# Nanobody recognition of a pentapeptide repeat surface

A binder to this pentapeptide repeat-containing protein from Actinomycetota faces a largely polar site, where acidic and basic side chains lie among serines, threonines and a few hydrophobic groups. Water already solvates such a surface well, so the polar groups a binder buries need new partners. The structures and outcomes described here were all computed, and remain predictions untested by experiment.

Target sequence: MTTDVTGRRFAGEDWYARELVGERFVDCELVDVDLTEATITDCAFEGTRFRNVRLNAARLERTRLTGCTFEGSSFFDATLVGCKLTGSELVGCTLLPLTVEGGDWSYVSLRQADLRRLELTEVNLEEADLTEADLTGAAIHSCRMARAVLRGVVMRGASLVGSDLAGIQLAEVDLRGVTIDLAQAALVAESLGATVV

Starting nanobody: EVQLAESGGGLVEPGGSLRLSCAASGRTSSILRMGWGRQAPGKQRELVATISSHGNTNYVDSVKGRFTISRDNAKNTVYLQMNSLKPEDTAVYYCNALYLTSSGSLEDSWGQGTQVTVSS

Residues are numbered sequentially along each chain, not by an antibody scheme. Initially, the binder's Leu32 and Arg33 (CDR1) and Leu98 and Leu106 (CDR3) surrounded target Tyr107, while its Leu100 lay against target Thr66 and Thr86. In CDR2, His54 met target Arg111, and Asn56 hydrogen-bonded to target Asp129. All mutations were in the binder, and each mutant was compared with the baseline, the best design up to that point.

## CDR2 and the tip of CDR3

His54→Trp + Asn58→His + Gly104→Asp gave a large predicted loss. Both CDR2 positions gained bulk, and a charge replaced a CDR3 glycine that had only grazed the target. No reliable binding mode emerged, leaving the cause unclear.

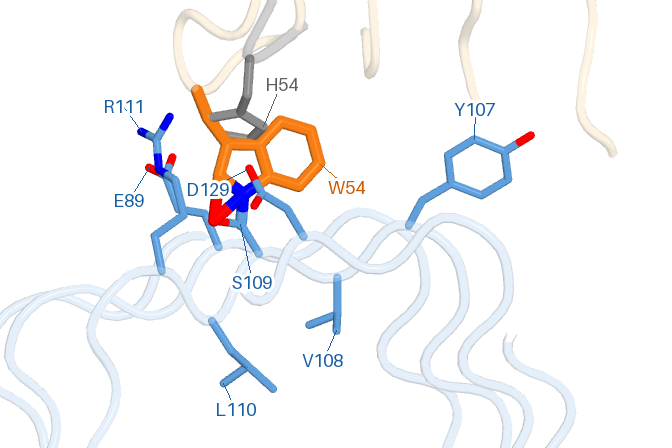
His54→Trp near target Glu89, Tyr107, Arg111 and Asp129, with the old side chain gray, the new one orange and target residues blue. Throughout, dashed lines are the polar contacts of just the one model drawn; the text follows the consensus of the predictions, so the two can differ.

Arg33→Lys + His54→Trp + Gly104→Asp left predicted affinity essentially unchanged. Trp54 spread over target Gly87, Ser88, Glu89, Ser109 and Asp129, and binder Asp104 formed salt bridges with target Arg64 and Lys84. Lys33 kept arginine's salt bridge to target Glu127 but not its hydrogen bond to Tyr107, and binder Leu32 and Leu106 lost some packing. These effects may have cancelled.

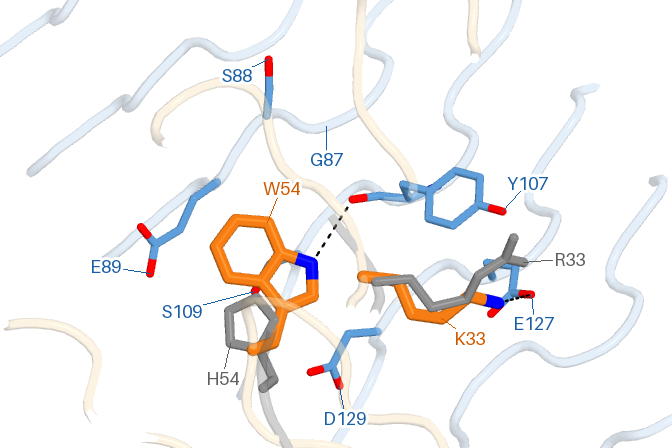
His54→Trp and Arg33→Lys with target Glu89, Tyr107, Glu127 and Asp129.

With His54→Trp + Asn56→Lys + Gly104→Phe, affinity was expected to fall sharply. The complex could not be modelled confidently. Lysine might seem a natural partner for target Asp129, but it is much longer than Asn56 and could also have been repelled by nearby target arginines.

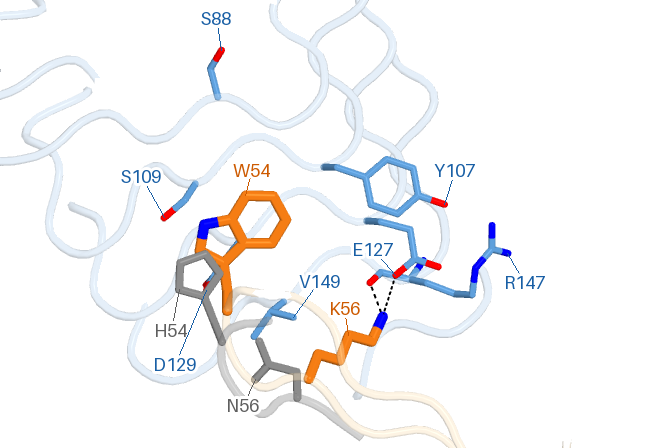
His54→Trp and Asn56→Lys with target Tyr107, Asp129, Arg147 and Val149.

Leu32→Phe + Asn58→Ser + Gly104→Arg produced a large predicted loss, with no dependable pose. Phenylalanine may have crowded the space Leu32 filled against target Gly87 and Tyr107, while Arg104 would have brought positive charge toward target Lys84.

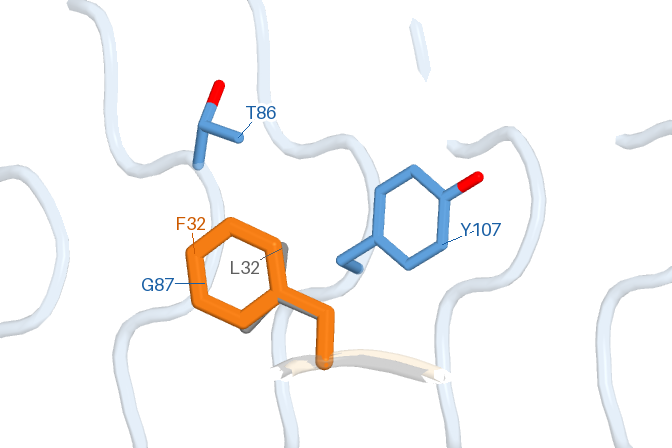
Leu32→Phe, laid onto the baseline's pose, with target Thr86, Gly87 and Tyr107.

His54→Trp + Asn58→His + Leu106→Lys gave a large predicted gain and became the baseline. Where histidine had packed only against target Arg111, Trp54 covered Ser88, Glu89, Ser109 and Asp129, hydrogen-bonded to the Tyr107 backbone, and bonded to Arg111 through its own backbone. An indole suits such a patch, offering both a broad face and a hydrogen-bond donor. His58, replacing a barely engaged asparagine, rested on target Arg147.

Lys106 gave up leucine's contact with target Tyr107 but still touched Thr86, adding a salt bridge to the target's Asp104 and a hydrogen bond to its Ser106. Binder Leu32 shifted from target Gly87 to Thr86, and Arg33 lost its salt bridge. The first mutant had shared both CDR2 mutations, so their value apparently depended on the accompanying CDR3 change.

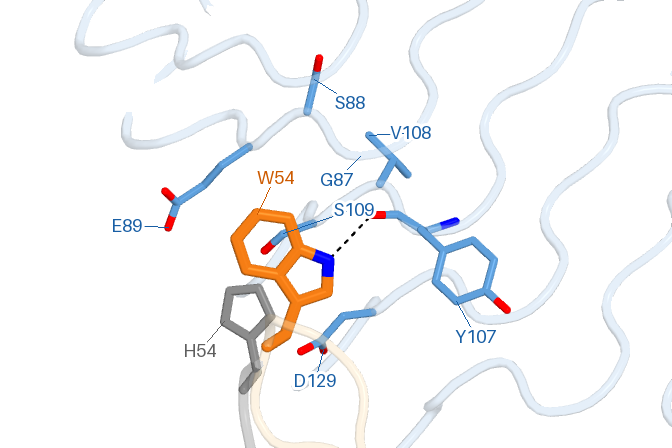
His54→Trp with target Ser88, Glu89, Tyr107, Ser109 and Asp129.

## The loops around target Tyr107 and Asp129

Leu32→Val + Asn56→Ile + Leu100→Phe was expected to reduce affinity greatly. No trustworthy pose was obtained. Isoleucine could not have supplied Asn56's hydrogen bond to target Asp129, and both leucines against target Thr86 had been reshaped.

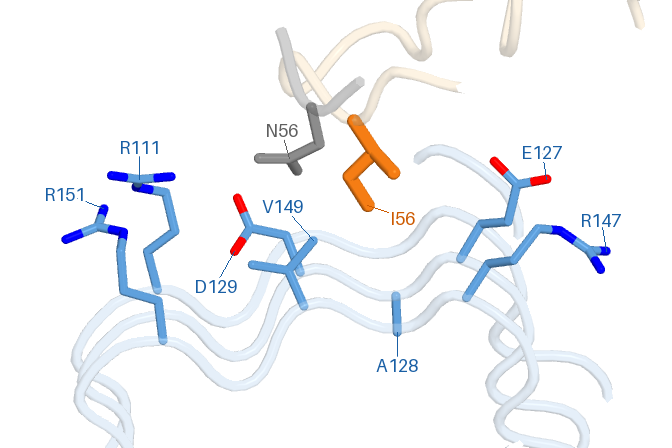
Asn56→Ile with target Arg111, Asp129, Val149 and Arg151.

A large predicted loss followed Leu32→Ile + Arg33→Asn + Ser105→Ala. Ile32 still touched target Tyr107 but no longer Thr86, perhaps because it branches closer to the backbone. The short Asn33 packed against Tyr107 without arginine's hydrogen bond. CDR3 position 105 remained marginal, which pointed toward CDR1 as the cause.

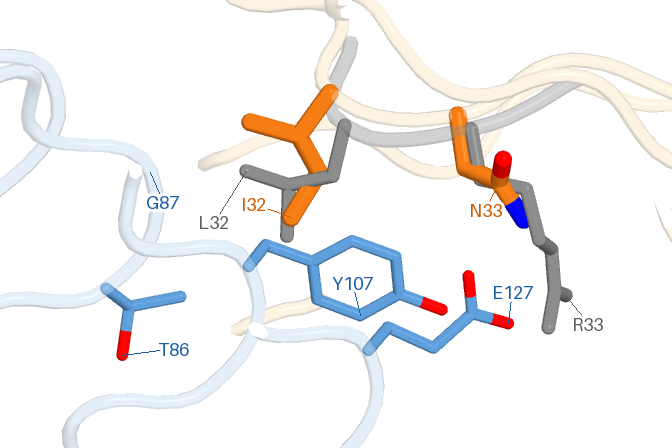
Leu32→Ile and Arg33→Asn with target Thr86, Gly87, Tyr107 and Glu127.

Thr50→Asn + Ser102→Phe + Ser105→Phe resulted in a predicted loss. Position 50, in CDR2, stayed clear of the target, and neither new CDR3 ring found steady packing. The Phe102 backbone bonded to target Arg24 and binder Arg27 paired with target Asp27, but Lys106 lost its salt bridge to target Asp104, which may have mattered more.

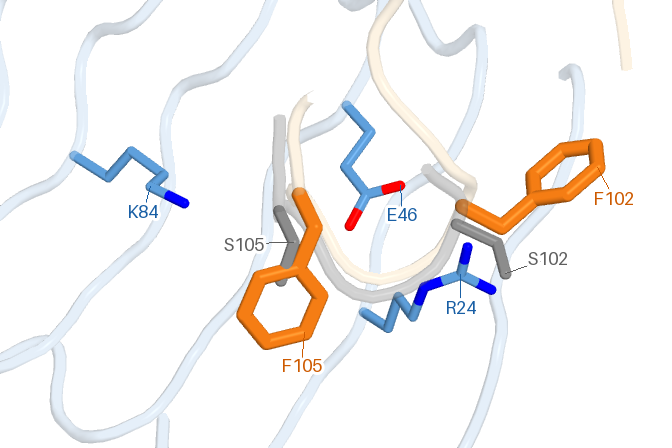
Ser102→Phe and Ser105→Phe with target Arg24, Glu46 and Lys84.

For Leu32→Thr + Asn56→Lys + Ser103→Glu, the predicted loss was large. Without a confident complex, any benefit from placing a CDR3 glutamate near target Arg64 could not be assessed. Threonine offered less nonpolar surface to target Tyr107, and lysine again displaced Asp129's neutral partner.

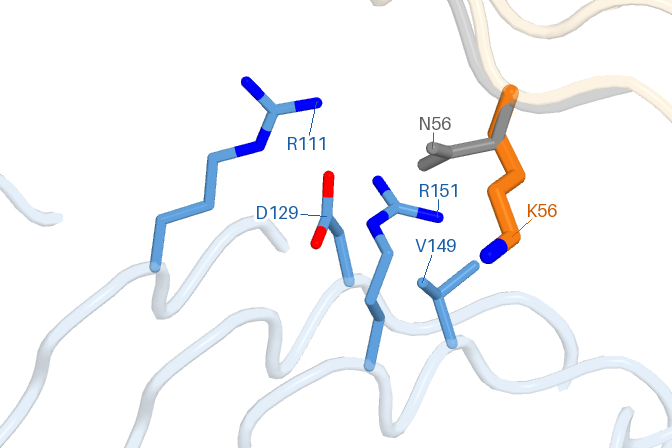
Asn56→Lys, laid onto the baseline's pose, with target Arg111, Asp129, Val149 and Arg151.

Leu32→Phe + Asn56→Thr + Leu100→Val was expected to reduce affinity severely. Its placement on the target was uncertain. Although threonine can donate a hydrogen bond, it may have been too short to reach target Asp129, just as valine may have fallen short of target Thr66 and Thr86.

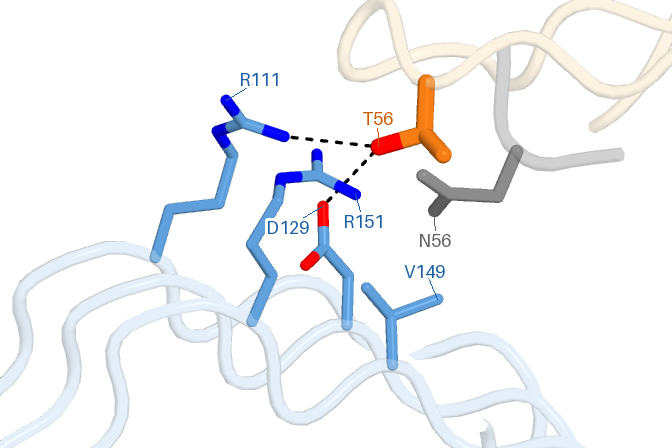
Asn56→Thr with target Arg111, Asp129, Val149 and Arg151.

Leu32→Met + Trp54→Arg + His58→Tyr led to a large predicted loss. Met32 and Tyr58 preserved their predecessors' contacts. Arg54 formed a salt bridge with target Glu89 and a hydrogen bond with Ser109, but covered less surface than tryptophan and brought like charge close to Arg111. Binder Leu100 also left target Thr86. Even with Arg33 regaining target Glu127, ion pairs apparently did not make up for the lost fit.

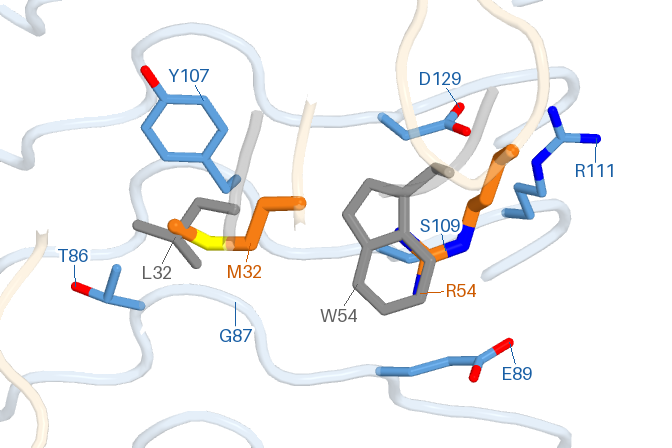
Trp54→Arg and Leu32→Met with target Thr86, Glu89, Tyr107 and Arg111.

The combination Leu32→Val + Asn56→Ala + Ser105→Leu showed a large predicted loss. No convincing pose remained. Alanine removed the amide that had bonded to target Asp129, and valine shortened the side chain against target Thr86 and Tyr107; either could have contributed.

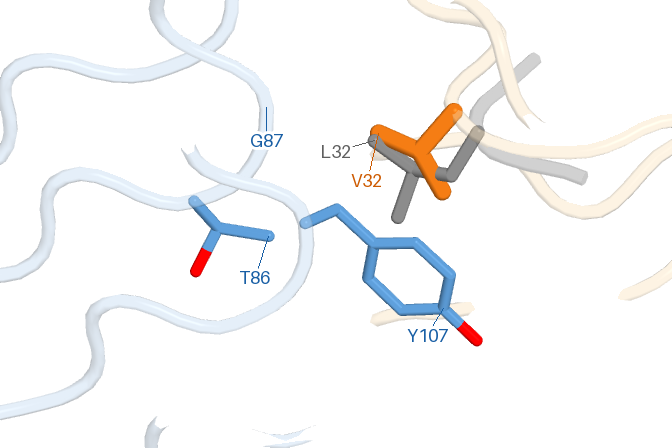
Leu32→Val with target Thr86, Gly87 and Tyr107.

Thr28→Ile + Arg33→Leu + Trp54→Phe was expected to reduce affinity substantially. CDR1 position 28 made no lasting contact, and Leu33 only brushed target Tyr107. Phe54 retained target Glu89 and Ser109 but lost tryptophan's other packing and its hydrogen bonds, suggesting that aromaticity alone was insufficient. Binder Asn56 gained a bond to target Arg111, while His58 left target Arg147 and Lys106 left Thr86.

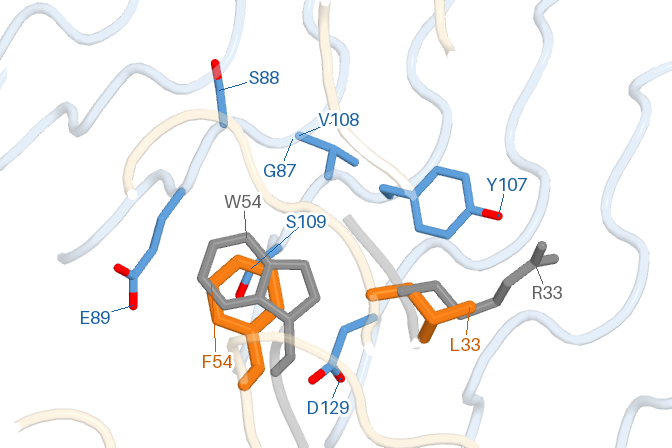
Trp54→Phe and Arg33→Leu with target Ser88, Glu89, Tyr107 and Ser109.

## From target Arg64 to the Gly87 loop

Ser53→Ile + Thr101→Asn + Gly104→Asp was expected to enhance affinity and became the new baseline. In CDR2, the previously unengaged position 53 now packed against target Gly87, whose lack of a side chain leaves room for a branched neighbour. Asn101, in CDR3, made no steady contact.

Binder Asp104 kept glycine's backbone hydrogen bond to target Lys84 and added packing, a salt bridge with Arg64 and a hydrogen bond to Thr66. These gains plausibly outweighed its proximity to target Glu46 and the loss of Lys106's packing on Thr86, although no mutation was isolated.

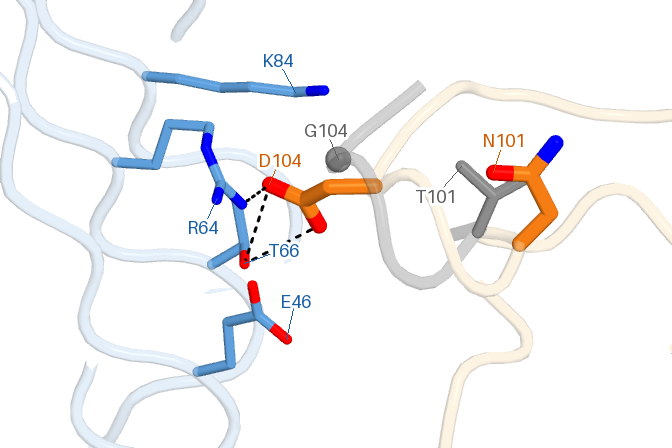
Gly104→Asp and Thr101→Asn with target Glu46, Arg64, Thr66 and Lys84.

Leu32→Phe + Arg33→Tyr + Lys106→His brought a large predicted loss. The binder could not be placed reliably. Adjacent rings may have crowded target Tyr107, and histidine, shorter and mostly neutral, was unlikely to preserve lysine's salt bridge to target Asp104.

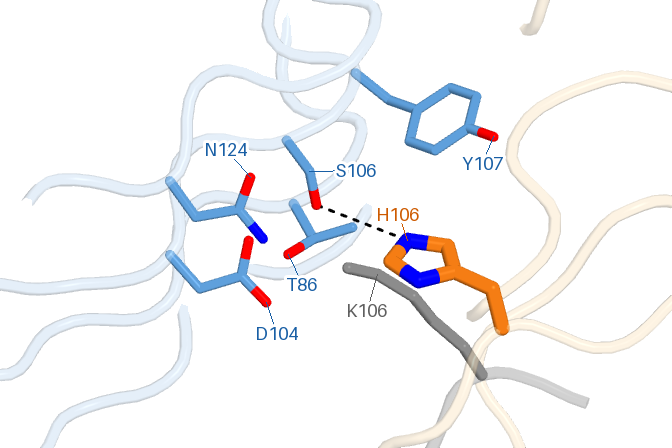
Lys106→His with target Thr86, Asp104, Ser106 and Tyr107.

With Ile53→Lys + Trp54→Glu + Leu98→Val, a loss was predicted. Lys53 exchanged packing for a hydrogen bond to the target Gly87 backbone, and Val98 still touched target Tyr107. Glu54 lost the indole's contacts and placed negative charge near target Asp129, the likeliest cost. New contacts from binder Arg33, Asn56 and Lys106 to target Glu127, Arg151 and Thr86, respectively, may have softened it.

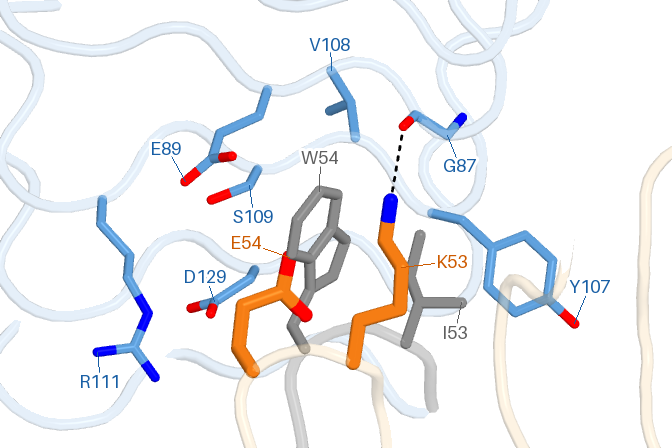
Trp54→Glu and Ile53→Lys with target Gly87, Glu89, Arg111 and Asp129.

Leu32→Lys + Arg33→Tyr + Asp104→Thr was expected to reduce affinity markedly. No well-defined complex resulted. Lysine put a charge where leucine had packed against target Thr86 and Tyr107, and threonine could not have kept the salt bridge to target Arg64.

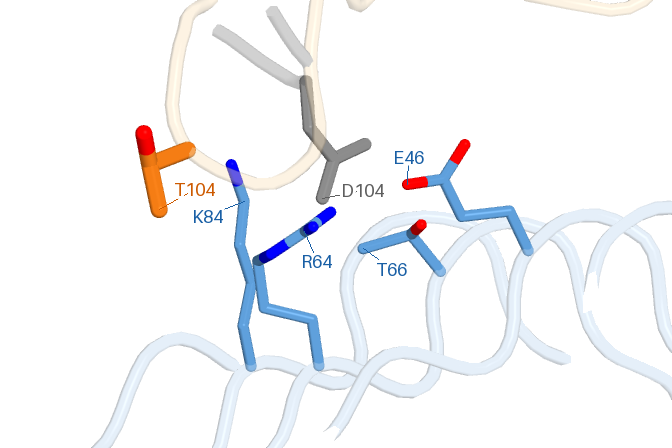
Asp104→Thr, laid onto the baseline's pose, with target Glu46, Arg64, Thr66 and Lys84.

## What the target asks of a binder

The best design carried Ser53→Ile + His54→Trp + Asn58→His + Thr101→Asn + Gly104→Asp + Leu106→Lys. It showed a large predicted gain over the start, with a confidently modelled interface.

Final nanobody: EVQLAESGGGLVEPGGSLRLSCAASGRTSSILRMGWGRQAPGKQRELVATISIWGNTHYVDSVKGRFTISRDNAKNTVYLQMNSLKPEDTAVYYCNALYLNSSDSKEDSWGQGTQVTVSS

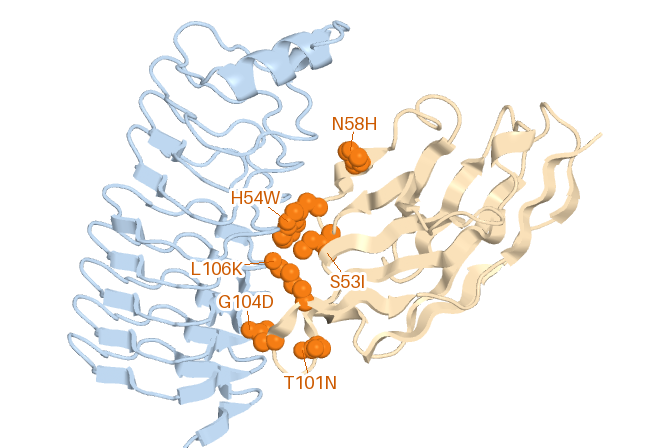
The whole final complex, with the target pale blue, the binder pale orange and side chains that differ from the start as orange spheres.

Because mutations came in groups, individual preferences remain inferences. The predictions favored leucines at binder positions 32 and 100, against target Thr86, with Leu32, Leu98 and a long basic residue at 33 surrounding target Tyr107. In CDR2, they favored tryptophan at 54 across the patch from target Ser88 to Asp129, and asparagine at 56 bonded to Asp129, supported by Ile53 against target Gly87 and His58 against Arg147. In CDR3, they favored complementary charges: aspartate at 104 facing target Arg64, and lysine at 106 facing target Asp104.

They argued against replacing Leu32 or Asn56, since every mutant that did so had a large predicted loss. Also disfavored were uncharged residues at 33, added hydrophobic bulk at the CDR3 tip, and either charge at 54, which lies between acidic and basic target residues.